The target is an Arm DNA-binding domain-containing protein from Flavobacteriaceae.

Target sequence: MRTNATFSVLFWVYSQRTKNNEAPLYVRISVNRKKLNISLKRKVEVNRWDSVKQRVRGTGTKARDLNLFLDQEHARLVQIYQEIRYQGKVISPENIKARYFKEDQNLFTFEDLFLYHNENMFSKLKNNTSRLYLTSQNYIRLFLKKEYNRKNYYLGDLDYSFIIQLGEIRSEFISH

Starting binder sequence: MKKKFYPFEYKMIFEAFFDLLKFVLNMKDVPEAFKKQLKKIIKLMDEVQEELEEEEKKEKKKKQ

Modelled complex:
């Protein structure tokens, strides 16, 4: 039996901030006893909140819409957690929060970068310079496949180690 | 014998990637969040290159 890192998502209402019978709704992300709260920027009637089920009571349209939103947010956070695990990166509430907000802020990859370049280069096409850029893109794809066994990579995940490995060709020419 | 001497090809590819980043950064209609990421990558590449140049200088002094 494998031992997994603990991960949990808890929806809760900050009832101490109640105004007009409504209070702000939050999500708590817990990873290995570290905790982080994120505002969902929604309010709920305190008397209608079921803290055990972590959902809104009732069958009206308002309750169904909010509970659907909570189902979607739970799935979204689980998916982010699983993606970080698959990549073998350090899992923390802060890393999950960062990706959660990046999904709302147009997270970009190498293939997005190449697409932006190629589409605008095509409108200015007709010289050998475009071949050099396409060759560079293909070498980066081979690098990602060789070093990370990936077809694509998020630009936000680039770090010092990545850049060093991208430039290892230079290191081989020097010795080592 | 011959396997270690194509540095200009790899240098050209690395510089082409750097130029590709700058090309997209200067394009019209690029989302500001995307530009911010591109600037961060360019800064990171510059920092790495500076550190590699310092290490190269130290290695030359040890060999001298």
């Amino acid at each position: 039996m494998r031992t997994n890192a603990t991960f949990s998502v808890l929806f809760w209402v900050y009832s101490q901030r109640t105004k007009n019978n409504e209070a702000p709704l939050y999500v708590r992300i817990s990873v290995n006893r570290k905790k982080l709260n994120i505002s969902l920027k929604r309010k709920v009637e305190v008397n209608r909140w079921d803290s055990v089920k972590q959902r809104v009571r009732g069958t009206g349209t308002k309750a169904r819409d909010l509970n659907l939103f909570l189902d979607q947010e739970h799935a979204r956070l689980v998916q982010i957690y699983q993606e970080i695990r698959y990549q073998g990166k350090v899992i923390s509430p802060e890393n999950i929060k960062a990706r959660y907000f990046k999904e709302d802020q147009n997270l970009f990859t190498f293939e997005d970068l190449f697409l932006y370049h190629n589409e605008n280069m095509f409108s200015k096409l007709k010289n050998n310079t475009s071949r050099l850029y396409l060759t560079s893109q293909n070498y980066i794809r081979l690098f990602l496949k060789k070093e990370y066994n990936r077809k694509n990579y998020y630009l936000g995940d680039l770090d010092y180690s990545f850049i060093i490995q991208l430039g290892e060709i230079r290191s081989e020419f020097i010795s080592h | 014998m011959k396997k270690k001497f194509y540095p200009f090809e790899y240098k050209m590819i690395f510089e082409a990637f750097f130029d590709l980043l700058k090309f997209v950064l200067n394009m019209k209609d690029v989302p500001e969040a995307f530009k911010k990421q591109l600037k961060k990558i360019i800064k990171l590449m510059d920092e790495v290159q500076e550190e590699l140049e310092e290490e190269e200088k130290k290695e030359k002094k040890k060999k001298q």

All structures and binding effects described here were computed, and none was measured.

The first variant changed the binder's Pro7 to Ala, Phe34 to Glu, Leu44 to Glu and Leu52 to Asn, and ranked far lower than the starting design. It could not be placed reliably on the target. In helix 2, Phe34 had lain against target Phe108, Leu113, Tyr116 and Leu155, while Leu44 and Leu52 had reached target Ile163 and Ile164, respectively. Polar replacements probably suited these oily surfaces poorly.

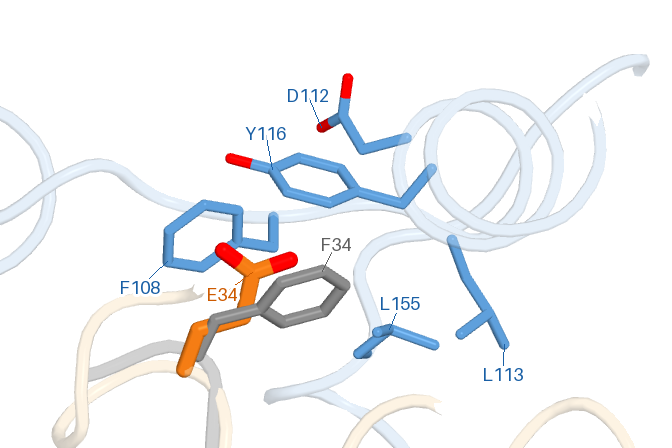
Phe34 to Glu, overlaid on the earlier pose near target Phe108, Leu113 and Tyr116, with the old side chain gray, the new orange and target residues blue. The close-ups each come from a single predicted structure, whose polar contacts are dashed; the text goes by what most predictions agree on, which may be fewer bonds.

Tyr10 to Ser, Phe34 to Glu, Glu51 to Lys and Glu59 to Ile sharply reduced predicted binding. Again no dependable pose emerged. Besides putting a charge at position 34, this variant removed the loop tyrosine that met target Ile169 and the glutamate that hydrogen-bonded to target Tyr160.

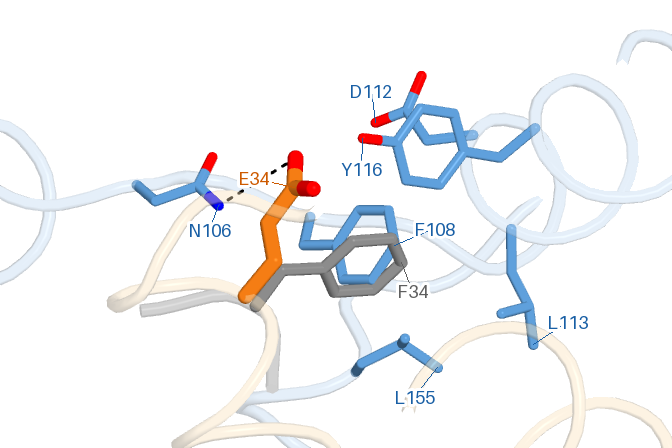
Phe34 to Glu beside target Phe108, Leu113, Tyr116 and Leu155.

Phe34 to Ala with Glu51 to Arg gave a much poorer predicted binder. Its placement was uncertain too. Alanine brought no charge, so losing the ring may itself have been costly, although the charge reversal at position 51 could also have been responsible.

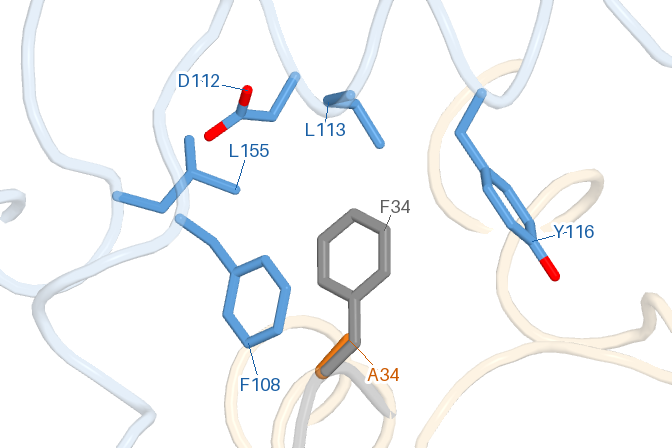
Phe34 to Ala beside target Phe108, Leu113 and Tyr116.

Together, Phe23 to Ile, Gln37 to Leu and Leu38 to Phe were predicted to be strongly deleterious. The model found no convincing complex. Phe23, in helix 1, had rested on target His117 and Asn120. The other two residues had only grazed the target, so their contacts explained little.

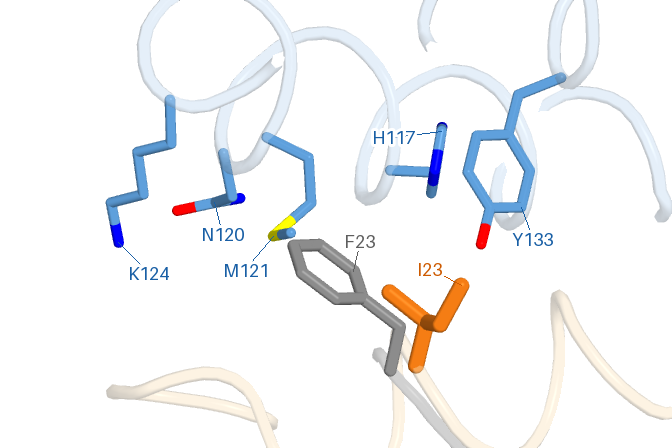
Phe23 to Ile near target His117 and Asn120.

A variant with Phe17 to Trp, Leu20 to Ala, Asp29 to Pro and Leu44 to Phe ranked much lower, with no trustworthy pose. Phe17 had sat among target Phe110, Ile140 and Leu166, where tryptophan may have been too large. Leu20 had covered target Leu113, His117 and Gln137, a span beyond alanine's reach.

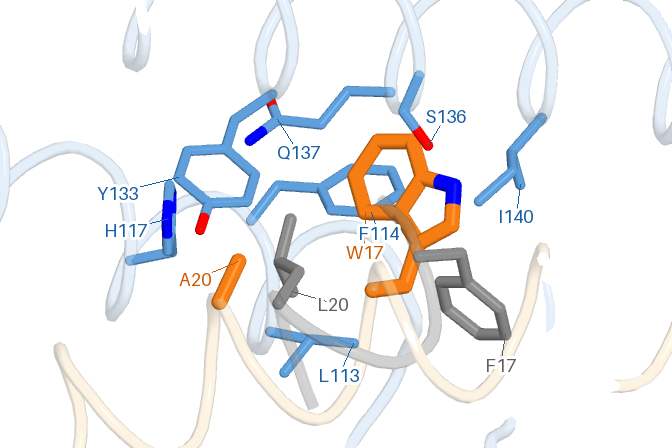
Phe17 to Trp and Leu20 to Ala, overlaid on the earlier pose near target Leu113, His117 and Ile140.

With Ala33 to Glu and Leu38 to Phe, predicted binding fell steeply. The pose was unresolved, and the faint original contacts offered no explanation. Both variants carrying Phe38 had lost heavily, perhaps because the ring crowded the binder's own fold.

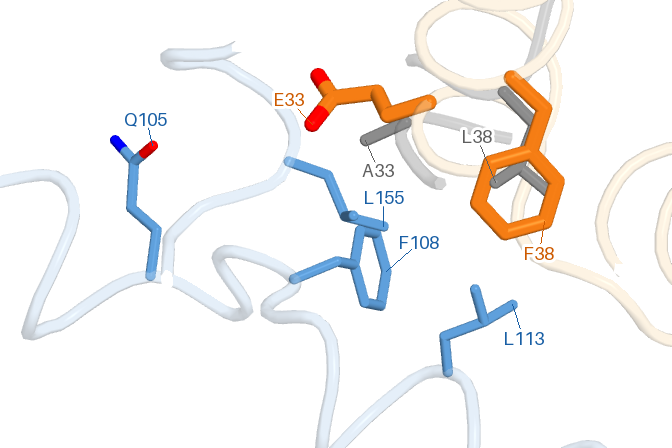
Leu38 to Phe and Ala33 to Glu near target Phe108, Leu113 and Leu155.

Tyr10 to Arg and Ile41 to Val were jointly predicted to be beneficial. Loop residue 10 moved from target Ile169 to Gly167, which the binder's Phe14 now also reached. The shorter Val41 kept target Leu158 but gave up Leu155. The contacts did not reveal which swap helped, and both passed into the new incumbent.

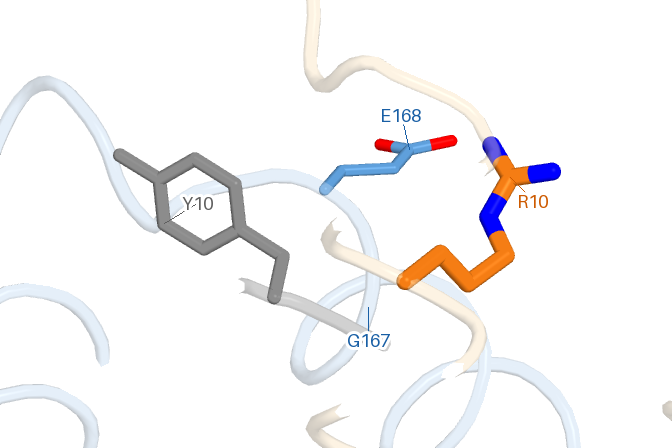
Tyr10 to Arg near target Gly167 and Glu168, with the old binder overlaid on the new pose.

Asp29 to Met with Val41 to Ala left predicted binding essentially unchanged. Loop residue 29 still only brushed target Tyr116, and Ala41 drew back from target Leu158, suggesting that this contact mattered little. The incumbent stayed.

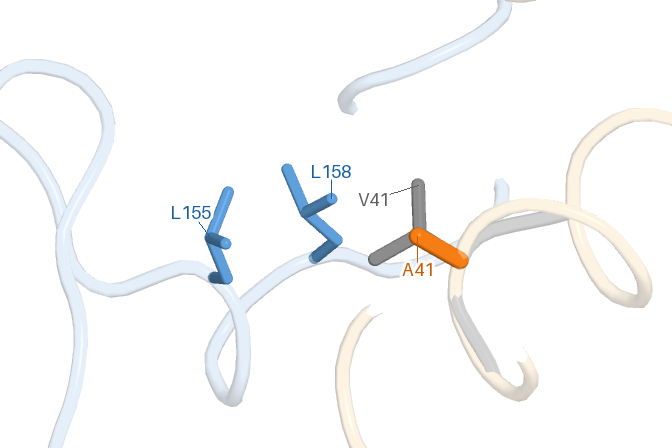
Val41 to Ala beside target Leu155 and Leu158.

The combination of Ala16 to Gln, Phe23 to Glu, Phe34 to Tyr and Gln37 to Pro was predicted to be neutral and was not kept. The pose shifted, with Gln16 meeting target Ser136 and Glu23 hydrogen-bonding to target His117 and Tyr133. Tyr34 held target Phe108 and Tyr116 but lost Leu113 and Leu155. Its tolerance, unlike that of Glu or Ala, suggested that an aromatic ring mattered here.

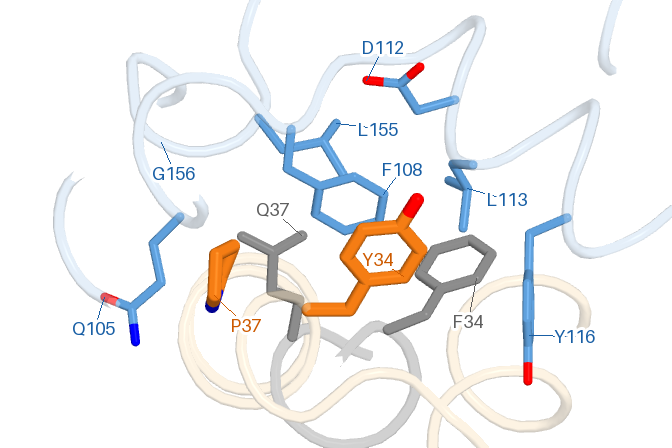
Phe34 to Tyr and Gln37 to Pro near target Gln105, Phe108 and Tyr116.

Ile13 to Asn and Asp19 to Phe, both in helix 1, ranked about level with the incumbent, which remained. Asn13 hydrogen-bonded to target Tyr139 and the backbone of Leu166 and Ile169, while Phe19 met target Tyr133 as aspartate had. The new bonds may only have repaid the cost of taking an amide out of water.

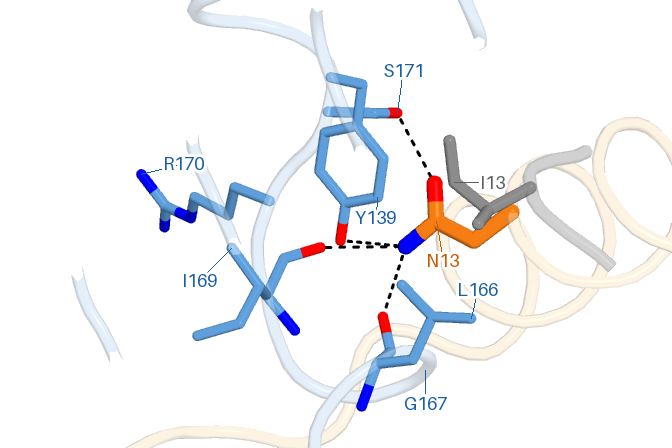
Ile13 to Asn among target Tyr139, Leu166 and Ile169.

Predicted binding improved with Arg10 to Asn, Leu20 to Ser and Val30 to Ala. Ser20 gave up target Tyr133 and Gln137 but hydrogen-bonded to His117, and both Asn10 and Ala30 made only light contact. The binder's Ile13 gained a backbone hydrogen bond to target Ser136, and Phe14 reached target Leu166, so smaller side chains may have let helix 1 settle differently. This variant became the incumbent.

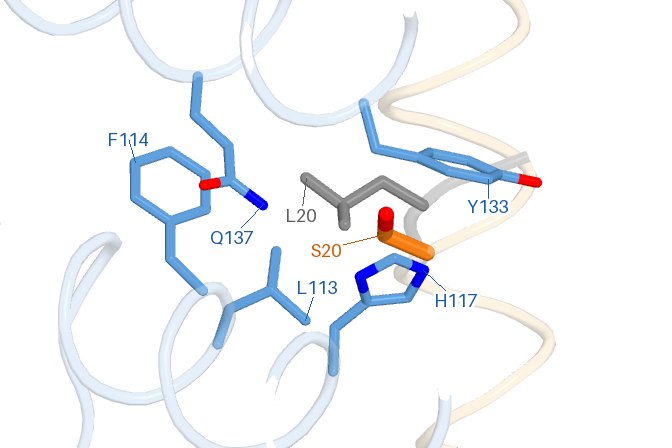
Leu20 to Ser near target His117, Tyr133 and Gln137.

Asn10 to Tyr, Leu21 to Phe, Ala33 to Gln and Val48 to Ala produced a far poorer predicted binder. Tyr10 met target Ile174, Phe21 added target Leu155, and Ala48 still lay on target Tyr160 and Ile163. Meanwhile the binder's Phe14, Phe17 and Pro31 lost target Ile163, Leu113 and Phe108, respectively. The larger rings may have displaced established packing.

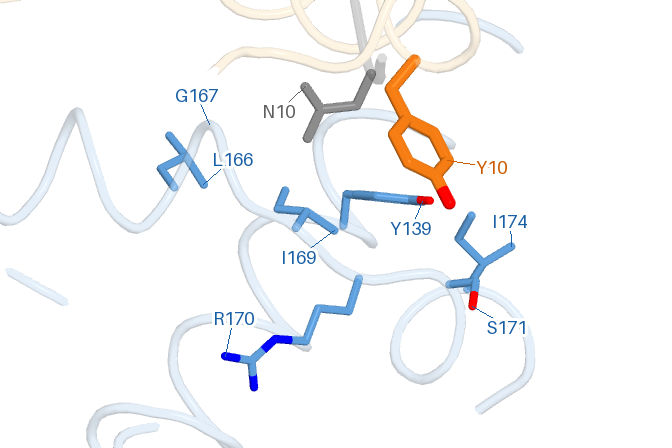
Asn10 to Tyr near target Leu166, Arg170 and Ile174.

Val24 to Ala with Leu44 to Met ranked lower than the incumbent. Valine had bridged target Leu113, Tyr116 and His117 from helix 1, whereas alanine scarcely reached Leu113. Met44 added target Tyr160, but the binder's Glu51 lost its packing there. The gap at position 24 was a plausible cause.

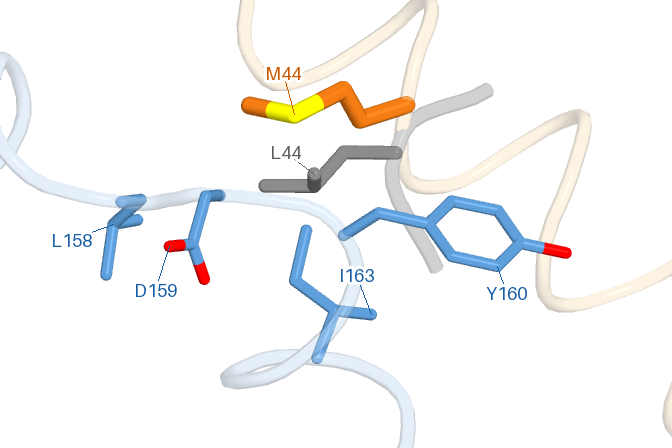
Leu44 to Met against target Leu158, Asp159, Tyr160 and Ile163.

The swaps Phe5 to Trp, Asp29 to Met, Pro31 to Lys and Glu51 to Val were predicted to be deleterious as a set. Trp5 found target Tyr139, but Val51 could not hydrogen-bond to target Tyr160. In the loop between the helices, Pro31 had rested on target Phe108 and Tyr116, and flexible lysine largely surrendered that contact.

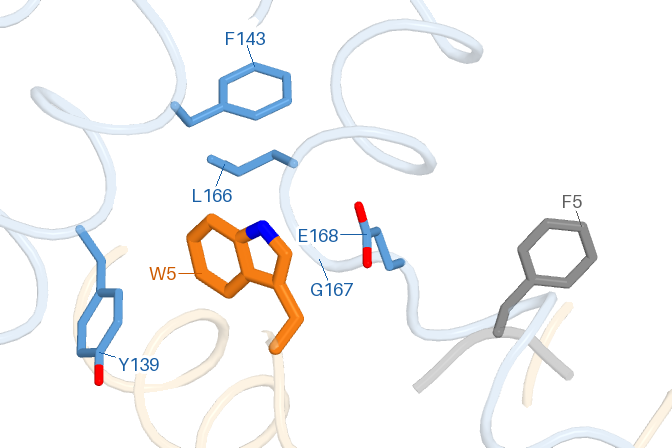
Phe5 to Trp near target Tyr139, with the old binder overlaid on the new pose.

Ala16 to Gln, Ser20 to Met, Gln37 to Val and Lys40 to Arg yielded a better predicted binder. Met20 spread across target Leu113, Phe114, His117, Tyr133 and Gln137, its pliable chain apparently filling space that serine had left. Gln16 traded target Leu132 for Ser136, Val37 exchanged a hydrogen bond to the backbone of target Gln105 for nonpolar contact with Leu155, and Arg40 stayed peripheral. No swap could be credited alone, and all four entered the incumbent.

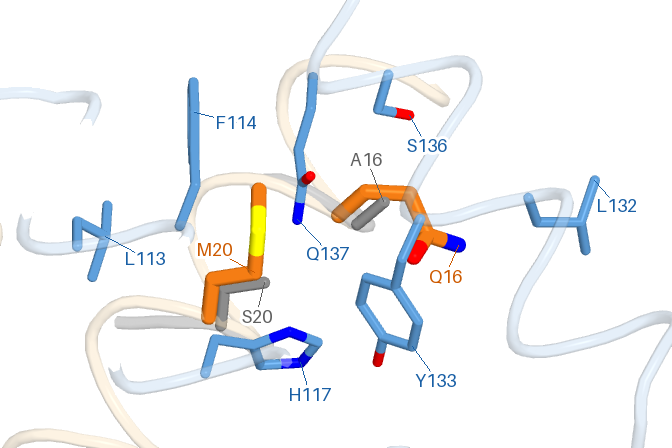
Ser20 to Met and Ala16 to Gln near target Leu113, His117, Tyr133 and Ser136.

Under Phe14 to His, Met27 to Phe and Pro31 to Lys, predicted binding was reduced. Phe14 had covered target Ile163, Leu166 and Gly167, but the more polar histidine held no lasting contact. Phe27 moved from target Asn120 to Met121, and Lys31 again lost most of proline's packing.

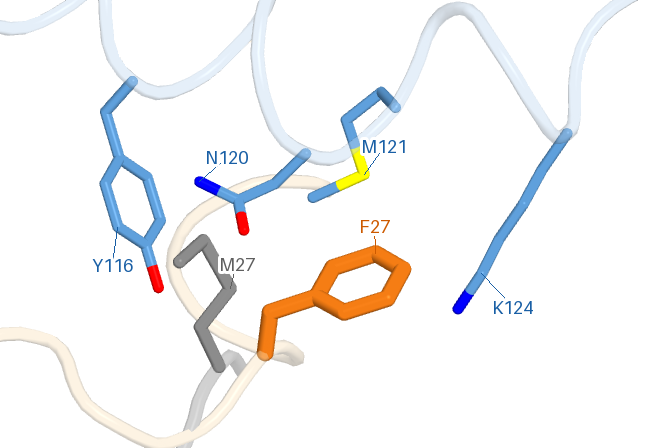
Met27 to Phe near target Asn120 and Met121.

Lys36 to Gln with Leu44 to Tyr ranked below the incumbent. Gln36 reached target Gln105, but Tyr44 lost target Ile163, and the binder's Phe8 and Asn10 also lost contacts. Every variant replacing Leu44 had ranked lower, hinting that leucine fitted particularly well, though it was never changed alone.

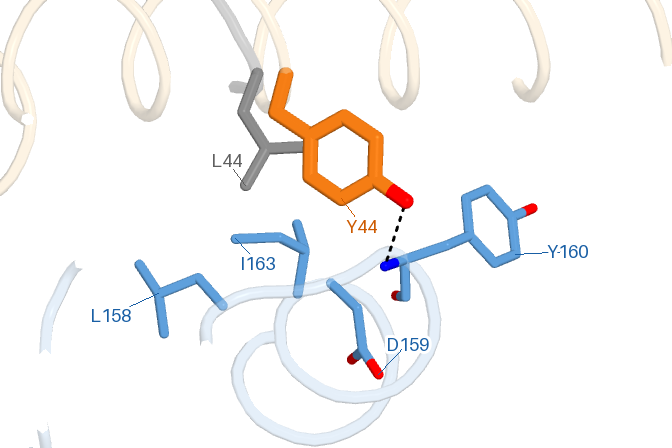
Leu44 to Tyr near target Leu158, Asp159 and Ile163.

The best design overall carried Asn10, Gln16, Met20, Ala30, Val37, Arg40 and Val41. It ranked far higher than the start, and its interface was predicted with confidence.

Final binder sequence: MKKKFYPFENKMIFEQFFDMLKFVLNMKDAPEAFKKVLKRVIKLMDEVQEELEEEEKKEKKKKQ

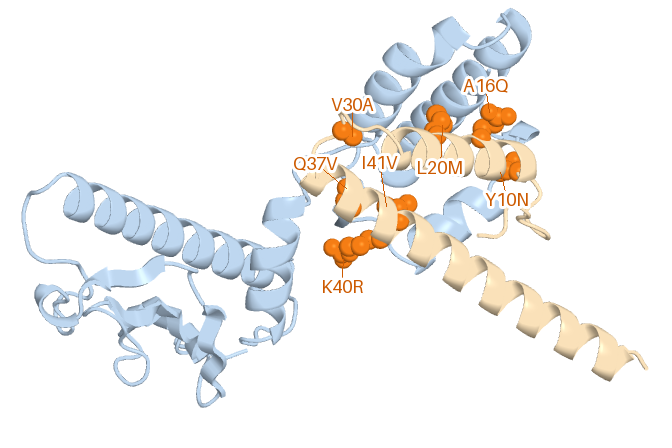
The final complex, with the target pale blue, the binder pale orange and side chains differing from the start as orange spheres.

The predictions, all from combined swaps, favored a largely nonpolar face on both binder helices. In helix 1, that meant Phe14 on target Ile163 and Leu166, Phe17 on target Phe110, Leu113 and Ile140, Val24 on target Leu113 and Tyr116, and a long, flexible Met20 reaching toward target His117 and Tyr133. Pro31 and an aromatic residue at 34 covered target Phe108 and Tyr116, while aliphatic Leu44 and Val48 met target Ile163. Polar groups suited the margins, where Asn10 hydrogen-bonded to the target backbone and Glu51 to target Tyr160. The predictions weighed against variants with Glu or Ala at 34, Lys at 31, His at 14, Ala at 24, larger rings at 17, 21 or 38, or replacements for Leu44 or Glu51.